Designing a minibinder against CheW

The starting design is a helical minibinder of 93 residues, modelled against the chemotaxis protein CheW from Paracoccaceae. All structures and outcomes here are computed, and no experiment supports the predictions of binding.

Target sequence: MTDAAPEEVKLLTFCVGAESFCLDIMAVRELRTWSPPTPLPHAPSYLSGVINLRGTILPVLDLAARLGLPSVEATERHVIIVVETASQSAGLVVEAVHAIRPVARDLFEPMPPAARNGSEDCLASLALVGGQMVRVIDVSAILTDRRAFSA

Starting binder: NRSEEILYFILSGILRRAGIYKGVKSISDMIERVLRNNDLQRELAREIFKRLDPEERKEVLEEIYRINELLGIIIEVRLLREIREYIERRKRQ

Structure prediction before any mutation:
């Protein structure tokens, strides 16, 4: 009767500038304190460079720039969130991480169509976290190559 | 308290094996050294997972959070991944 508890998603909450975001912990491989990535020539402005994670080369994205938000120069107080999908991994630079919060799936809401402004193309949904609506990052969308690379 | 003693034991072992225990002055100092080294962060999470039962893991994680919130989050992410991978290996058997 109640032995099928509502499914919860653990969300890692973090900030980029004045904006709060979250993402599904299942997509998170690890967190690292920031250190400068190796720059790549001719890369888009949101691609900060690469790091060597235990023998694997990972791209590191300035998440503010990737989302079309104002970006600041990263410092050692920043955090790299290493995310992965079935086929890709990358580091996302964020200004601070805040908490890991369990959130019931029925507290997730789709993005409203009227709120789209480009930066929300990389958002999966909204979630009610601690009484506030927080934007949920779509990890697959963040990692999907913008066609500007290949065009 | 007991969770602090457990944390101290695990941290001192990690730092001794890494050759950077000398000159440690406090558990806060140990935490700071781990925070600066991603490999030690991974080892800490693995030691917590391997050595402790679920209640002890919760208590030790809370102690880490009390001393340094960022390290608390880092370790929790790694610990959740260790647990998930353990469960997945059991399902394949």
């Amino acid at each position: 009767m109640t032995d099928a508890a509502p499914e919860e998603v653990k969300l890692l909450t973090f900030c980029v500038g004045a904006e709060s975001f979250c993402l599904d912990i299942m997509a998170v491989r690890e967190l690292r304190t920031w250190s400068p990535p190796t720059p790549l020539p001719h890369a888009p402005s949101y691609l900060s460079g690469v790091i060597n994670l235990r023998g694997t080369i990972l791209p590191v994205l300035d998440l503010a720039a990737r989302l079309g938000l104002p970006s600041v120069e990263a410092t050692e107080r920043h955090v790299i969130i290493v995310v992965e999908t079935a086929s890709q991994s990358a580091g996302l630079v964020v200004e601070a991480v805040h908490a890991i919060r369990p959130v019931a799936r029925d507290l997730f809401e789709p993005m409203p169509p009227a709120a789209r402004n480009g930066s929300e193309d990389c958002l999966a949904s909204l979630a009610l976290v601690g009484g506030q609506m927080v934007r949920v990052i779509d990890v697959s969308a963040i990692l999907t190559d913008r066609r500007a690379f290949s065009a | 308290n007991r969770s602090e003693e457990i944390l101290y034991f695990i941290l001192s072992g990690i730092l001794r094996r890494a050759g950077i225990y000398k000159g440690v002055k406090s558990i806060s100092d140990m935490i700071e050294r781990v925070l600066r080294n991603n490999d030690l962060q991974r080892e800490l999470a693995r030691e917590i997972f391997k050595r402790l039962d679920p209640e002890e893991r919760k208590e030790v994680l809370e102690e880490i959070y009390r001393i340094n919130e960022l390290l608390g989050i880092i370790i929790e992410v790694r610990l959740l991944r260790e647990i998930r991978e353990y469960i997945e290996r059991r399902k394949r058997q």

The binder's fifth helix lies across the target's strands. Binder Ile73 rests on target Val97, His98 and Ile100, while binder Ile74 and Val77 meet target Leu31. Binder Arg78 and Arg81 form salt bridges with target Glu30 and Glu84, respectively. From the third helix, binder Asn38 and Arg42 lie against target Arg32 and Arg54. Each variant mutates the baseline, the best binder so far, and is compared with it.

What does N38P/I73V do to the starting design? It scores below the baseline. Binder Pro38 only grazes target Arg32, where asparagine rested against it, and the shorter Val73 picks up target Leu31 but loses His98. Either lost contact could be responsible.

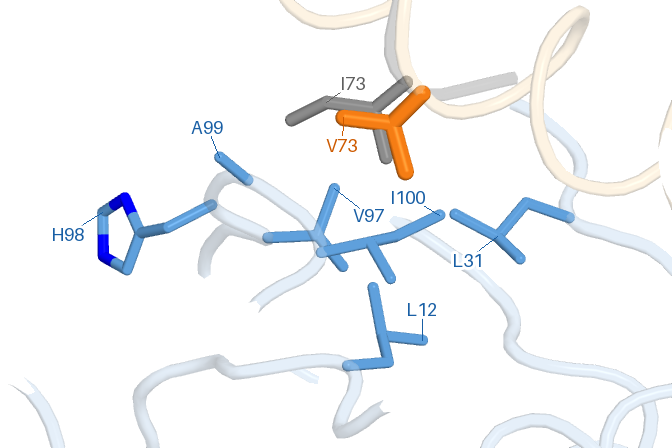
I73V beside target Leu31 and Val97 to Ile100, with the old side chain gray, the new one orange and target residues blue. Here and below, any dashes link polar atoms that lie close in one sampled model; only those that persist from model to model count as bonds in the text.

How does L35H/R42D/E76Y fare? It is a far poorer predicted binder. Binder Asp42 turns a like-charge pairing with target Arg54 into a salt bridge, but sits near the negative target Glu30. Binder Tyr76 adds a hydrogen bond to target Lys10, and position 35 still only brushes target Thr33. Binder Ile73 loses target His98, though the contacts hardly explain so large a drop.

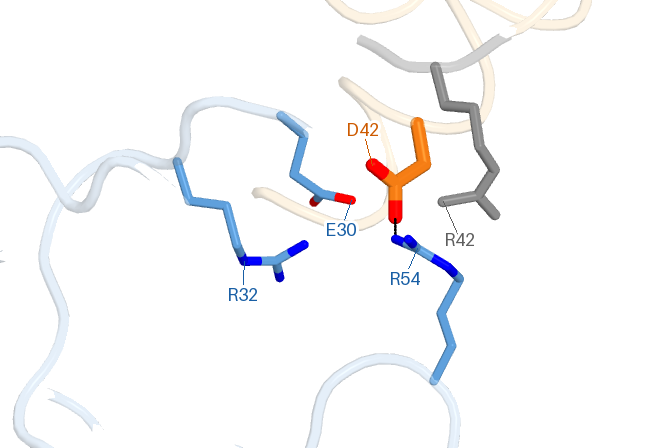
R42D with target Glu30, Arg32 and Arg54.

What comes of I74A/R81P? It scores far below the baseline and cannot be placed reliably on the target. Alanine trims the side chain that covered target Leu31. Proline gives up the salt bridge to target Glu84 and a hydrogen bond to the target's Val28 backbone, and may also distort the fifth helix.

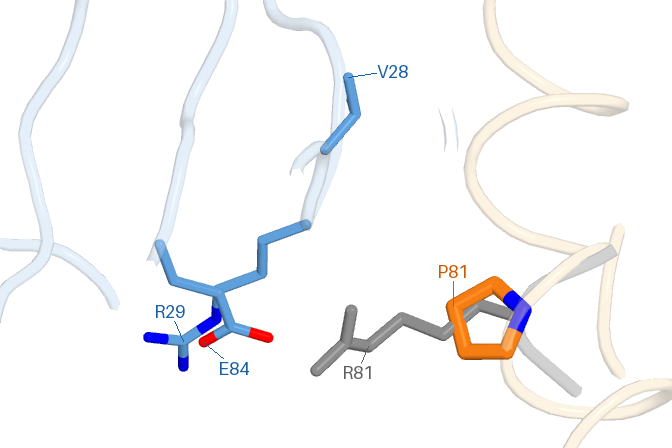
R81P laid onto the earlier design's pose, with target Val28, Arg29 and Glu84.

How does L80R/R84H compare? It is a poorer predicted binder. Binder Leu80 lay against target Lys10. Arginine keeps that contact and reaches target Ile25, but probably pays for bringing positive charges together. Binder His84 also fails to keep arginine's contact with target Met26.

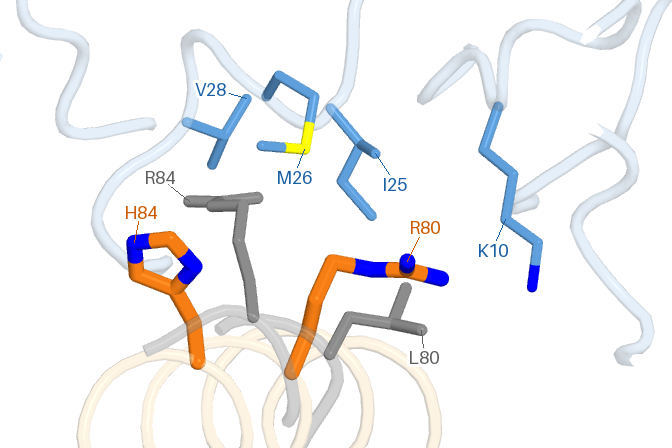
L80R/R84H with target Lys10, Ile25 and Met26.

What about N38I/L80M/R84F? It scores below the baseline. The new hydrophobic side chains preserve the contacts with target Arg32, Lys10 and Met26, and binder Met80 adds target Ile25. Binder Ile73 slips off target His98, a possible cost, but the contacts otherwise say little about the decline.

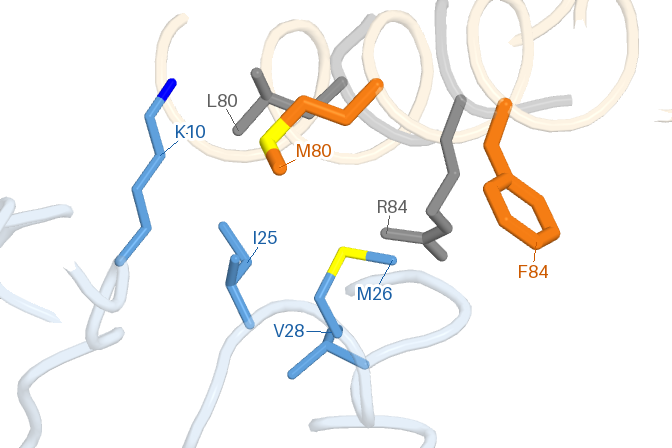
L80M/R84F with target Lys10, Ile25 and Met26.

Where does R36E/L70K land? It is a poorer predicted binder. Binder position 36 makes no lasting target contact with either charge. Binder Leu70 skimmed target Thr33, Val79 and Val97, and lysine no longer reaches Val97. A charge may suit this largely nonpolar patch badly, even though binder Val77 gains contact with target Val28.

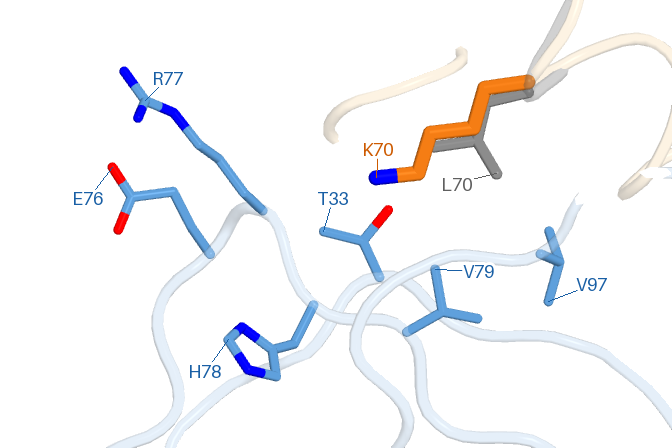
L70K with target Thr33, Val79 and Val97.

What happens with N38F/L70M/R81Q? It scores far below the baseline, with no dependable binding position. Binder Leu70 changes conservatively, but phenylalanine adds bulk at position 38, which faced target Arg32. Binder Gln81, shorter than arginine and neutral, cannot form the salt bridge to target Glu84, a plausible part of the loss.

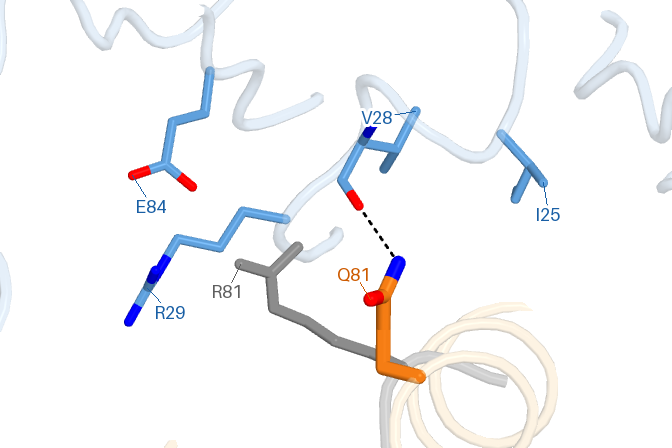
R81Q with target Val28, Arg29 and Glu84.

How does the design respond to I74T/R78A? It becomes a far poorer predicted binder whose placement is uncertain. Threonine puts a smaller, polar side chain where isoleucine met target Leu31. Alanine cannot supply arginine's salt bridge to target Glu30 and offers little surface to pack there. The two effects cannot be separated.

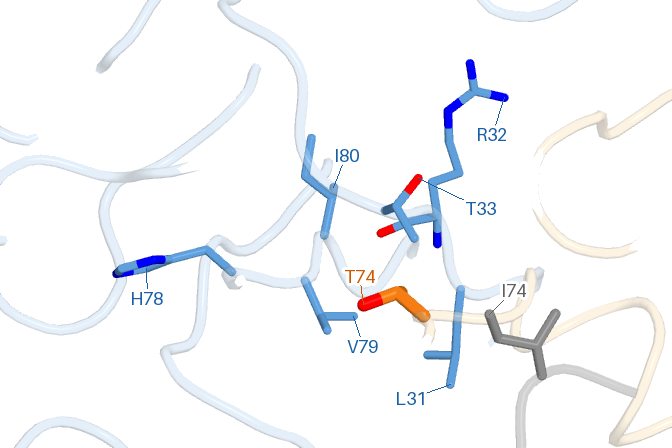
I74T laid onto the earlier design's pose, with target Leu31, Arg32 and Thr33.

What is the result of R42K/I74G/R81N? It scores far below the baseline and finds no convincing fit. Binder position 42 stays positive, but glycine removes the side chain that met target Leu31 and tends to loosen helices. Asparagine at binder position 81 lacks the reach and charge that paired with target Glu84.

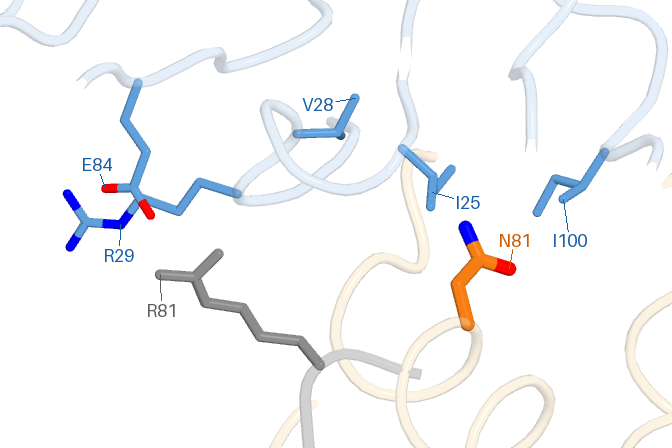
R81N laid onto the earlier design's pose, with target Val28, Arg29 and Glu84.

How does L35I/R78K perform? It is a poorer predicted binder. Binder Ile35 touches target Thr33 as lightly as leucine did. Binder Lys78 retains the salt bridge to target Glu30 and no longer crowds the positive target Arg54, but loses arginine's packing against Glu30. That packing may matter more than the charge.

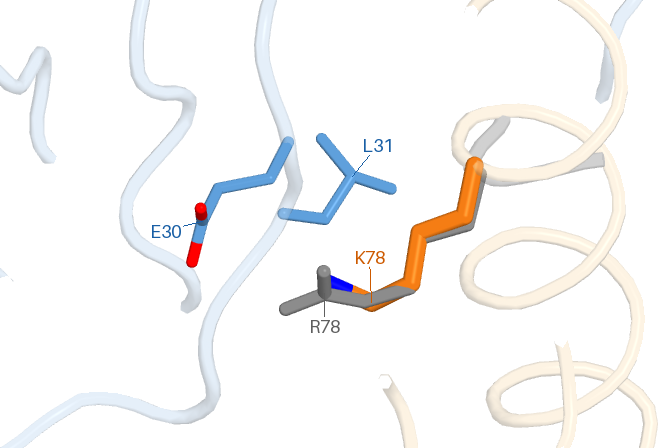
R78K with target Glu30 and Leu31.

What follows from R42W/E76W/R78Y? It scores far below the baseline, and the model cannot settle on a complex. Large aromatic rings replace flexible, charged side chains that lay against target Arg54, Ile100 and Glu30, respectively. Their combined bulk may be more than the interface can hold.

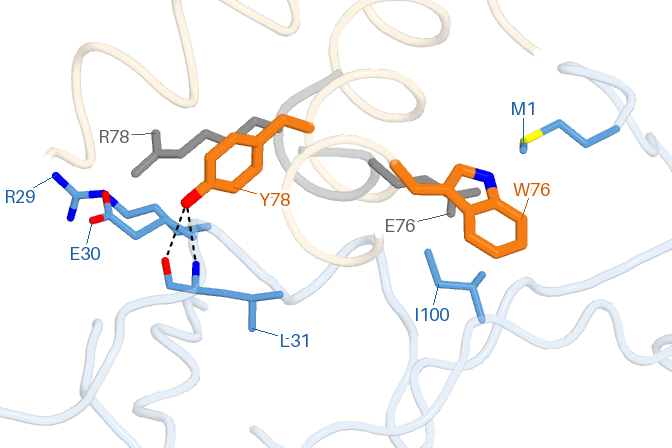
E76W/R78Y with target Glu30, Leu31 and Ile100.

Where does E43A/I73L/R78H stand? It is a better predicted binder and becomes the baseline. Binder Leu73 keeps isoleucine's contacts and adds target Ala99, suggesting a closer fit along this strand. Binder His78 still packs against target Glu30, giving up the salt bridge but also the like-charge pairing with target Arg54. Binder position 43 stays clear of the target. No mutation can take sole credit.

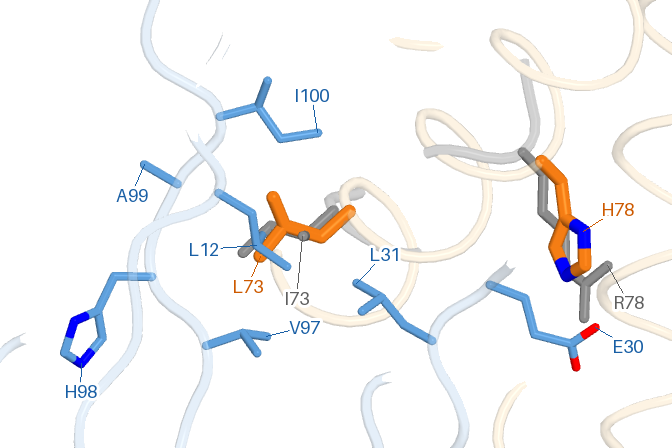
I73L/R78H with target Glu30 and Val97 to Ile100.

What does L73N/R81M do? It scores far below the new baseline. Binder Asn73 hydrogen-bonds to the target's His98 backbone but, of leucine's packing, keeps only target Val97. Binder Met81 still lies against target Arg29 without the salt bridge to target Glu84. New hydrogen bonds from binder Leu35 and Asn38 to target Thr33 apparently cannot compensate.

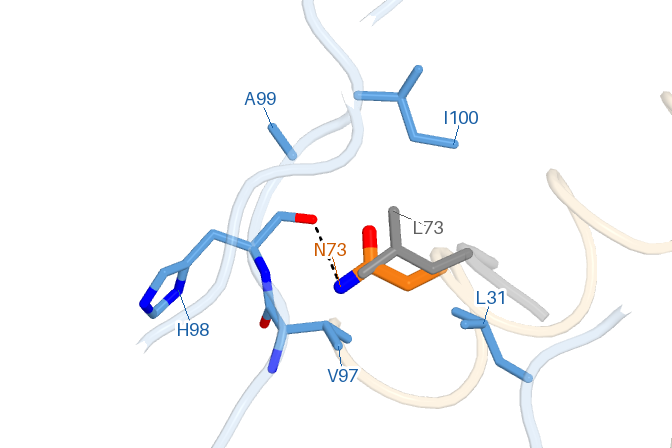
L73N with target Val97, His98, Ala99 and Ile100.

How does V77W/R81Y turn out? It is a far poorer predicted binder, lacking any trustworthy placement. The small binder Val77 sat against target Glu30 and Leu31, where tryptophan probably has too little room. Tyrosine cannot reproduce binder Arg81's charge pairing with target Glu84.

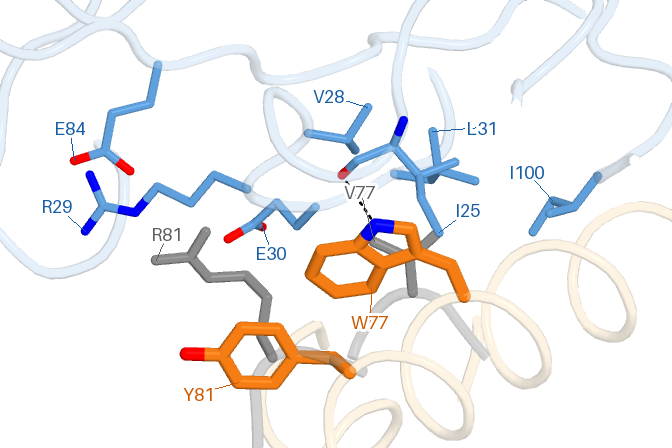
V77W/R81Y with target Arg29, Glu30, Leu31 and Glu84.

What is the effect of I74H/R84Q? It scores far below the baseline, and its position on the target is unresolved. A polar ring replaces the isoleucine that met target Leu31, probably a poor match for that nonpolar side chain. Glutamine also shortens the binder residue that rested on target Met26.

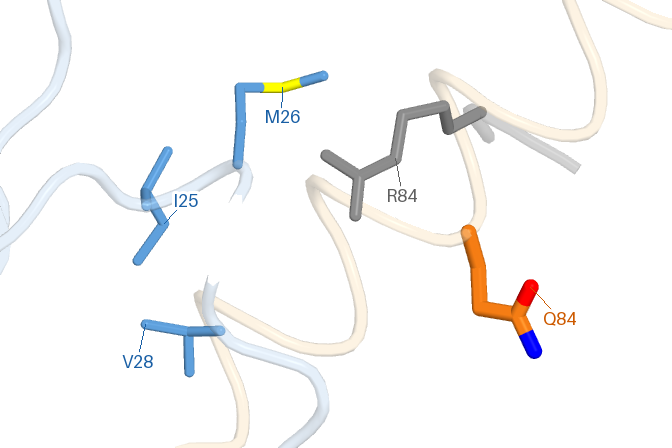
R84Q laid onto the earlier design's pose, with target Ile25, Met26 and Val28.

How does L73A/H78R measure up? It is a far poorer predicted binder. Binder Arg78 regains its salt bridge to target Glu30 and its like-charge pairing with target Arg54. Binder Ala73 only skims the strand that leucine covered, and binder Asn38 and Arg42 lose their packing on target Arg32 and Arg54. Since the starting design tolerated Arg78, the undersized alanine is the likelier cause.

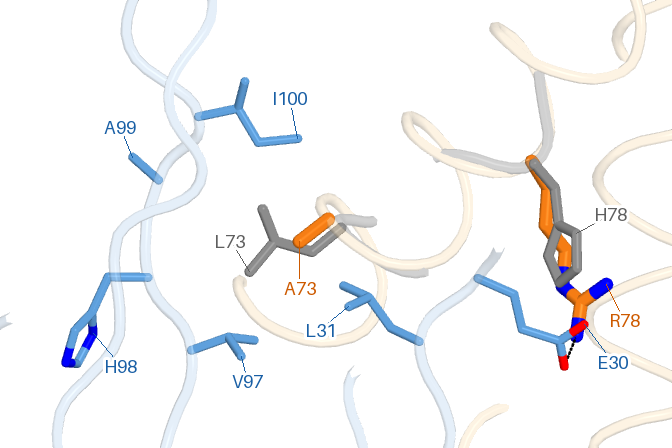
L73A/H78R with target Glu30, Leu31 and Val97 to Ile100.

What does E5R/N38P bring? It scores above the baseline, and both mutations are kept. Binder position 5, in the first helix, has no stable target contact before or after. Binder Pro38 rests on target Arg32 as asparagine did, and binder Val77 gains target Val28. These small shifts leave the gain largely unexplained. Proline only grazed Arg32 in N38P/I73V, so its fit seems to depend on the accompanying residues.

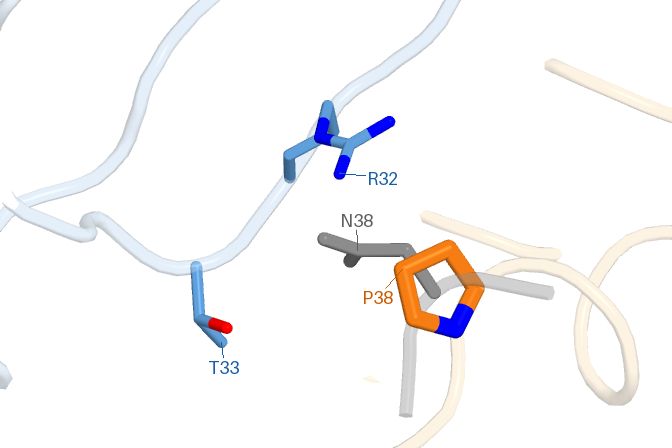
N38P with target Arg32 and Thr33.

How does Q41N/E69H fare? It is a better predicted binder and becomes the baseline. Binder Glu69 made no lasting target contact, whereas histidine hydrogen-bonds to the target's His98 backbone. Binder position 41 still just brushes target Leu31, and binder Asp39 gains a salt bridge to target Arg54. Both new bonds may help, and they come without sacrificing Leu73's packing.

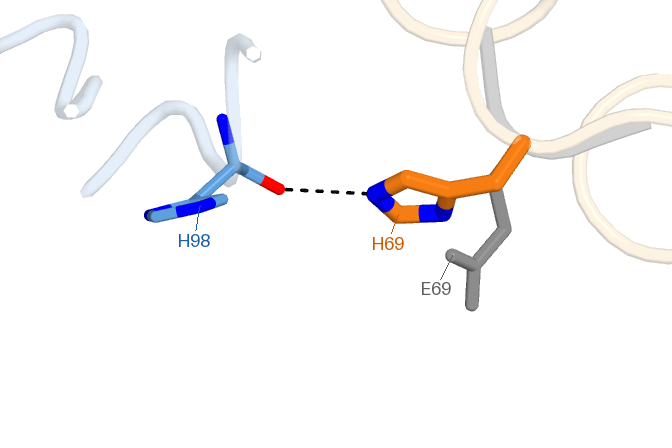
E69H with target His98.

This variant is the best overall. Carrying E5R/N38P/Q41N/E43A/E69H/I73L/R78H, it is a far better predicted binder than the starting design, with a confidently modelled interface.

Final binder: NRSERILYFILSGILRRAGIYKGVKSISDMIERVLRNPDLNRALAREIFKRLDPEERKEVLEEIYRINHLLGLIIEVHLLREIREYIERRKRQ

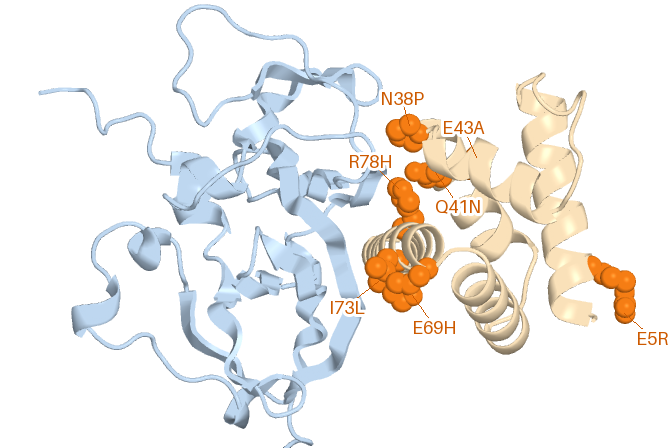
The final complex, with the target pale blue, the binder pale orange and the side chains that differ from the start as orange spheres.

Because mutations always came in groups, the preferences of single positions are inferences. The predictions favor a nonpolar center on the binder's fifth helix: leucine at 73 along target Val97 to Ile100, isoleucine at 74 on target Leu31, and a compact valine at 77. They also favor binder Arg81, reaching target Glu84 and the Val28 backbone. Every variant that replaced Ile74 or Arg81 scored far below its baseline.

Around that center, the predictions favor binder His78 packed against target Glu30, His69 bonded to the target's His98 backbone, Asp39 paired with target Arg54, and Arg84 resting on target Met26. They disfavor small or polar residues at binder positions 73 and 74, several bulky aromatics across the interface, and positive charges at binder positions 70 and 80. New polar bonds appear most useful when the central packing stays intact.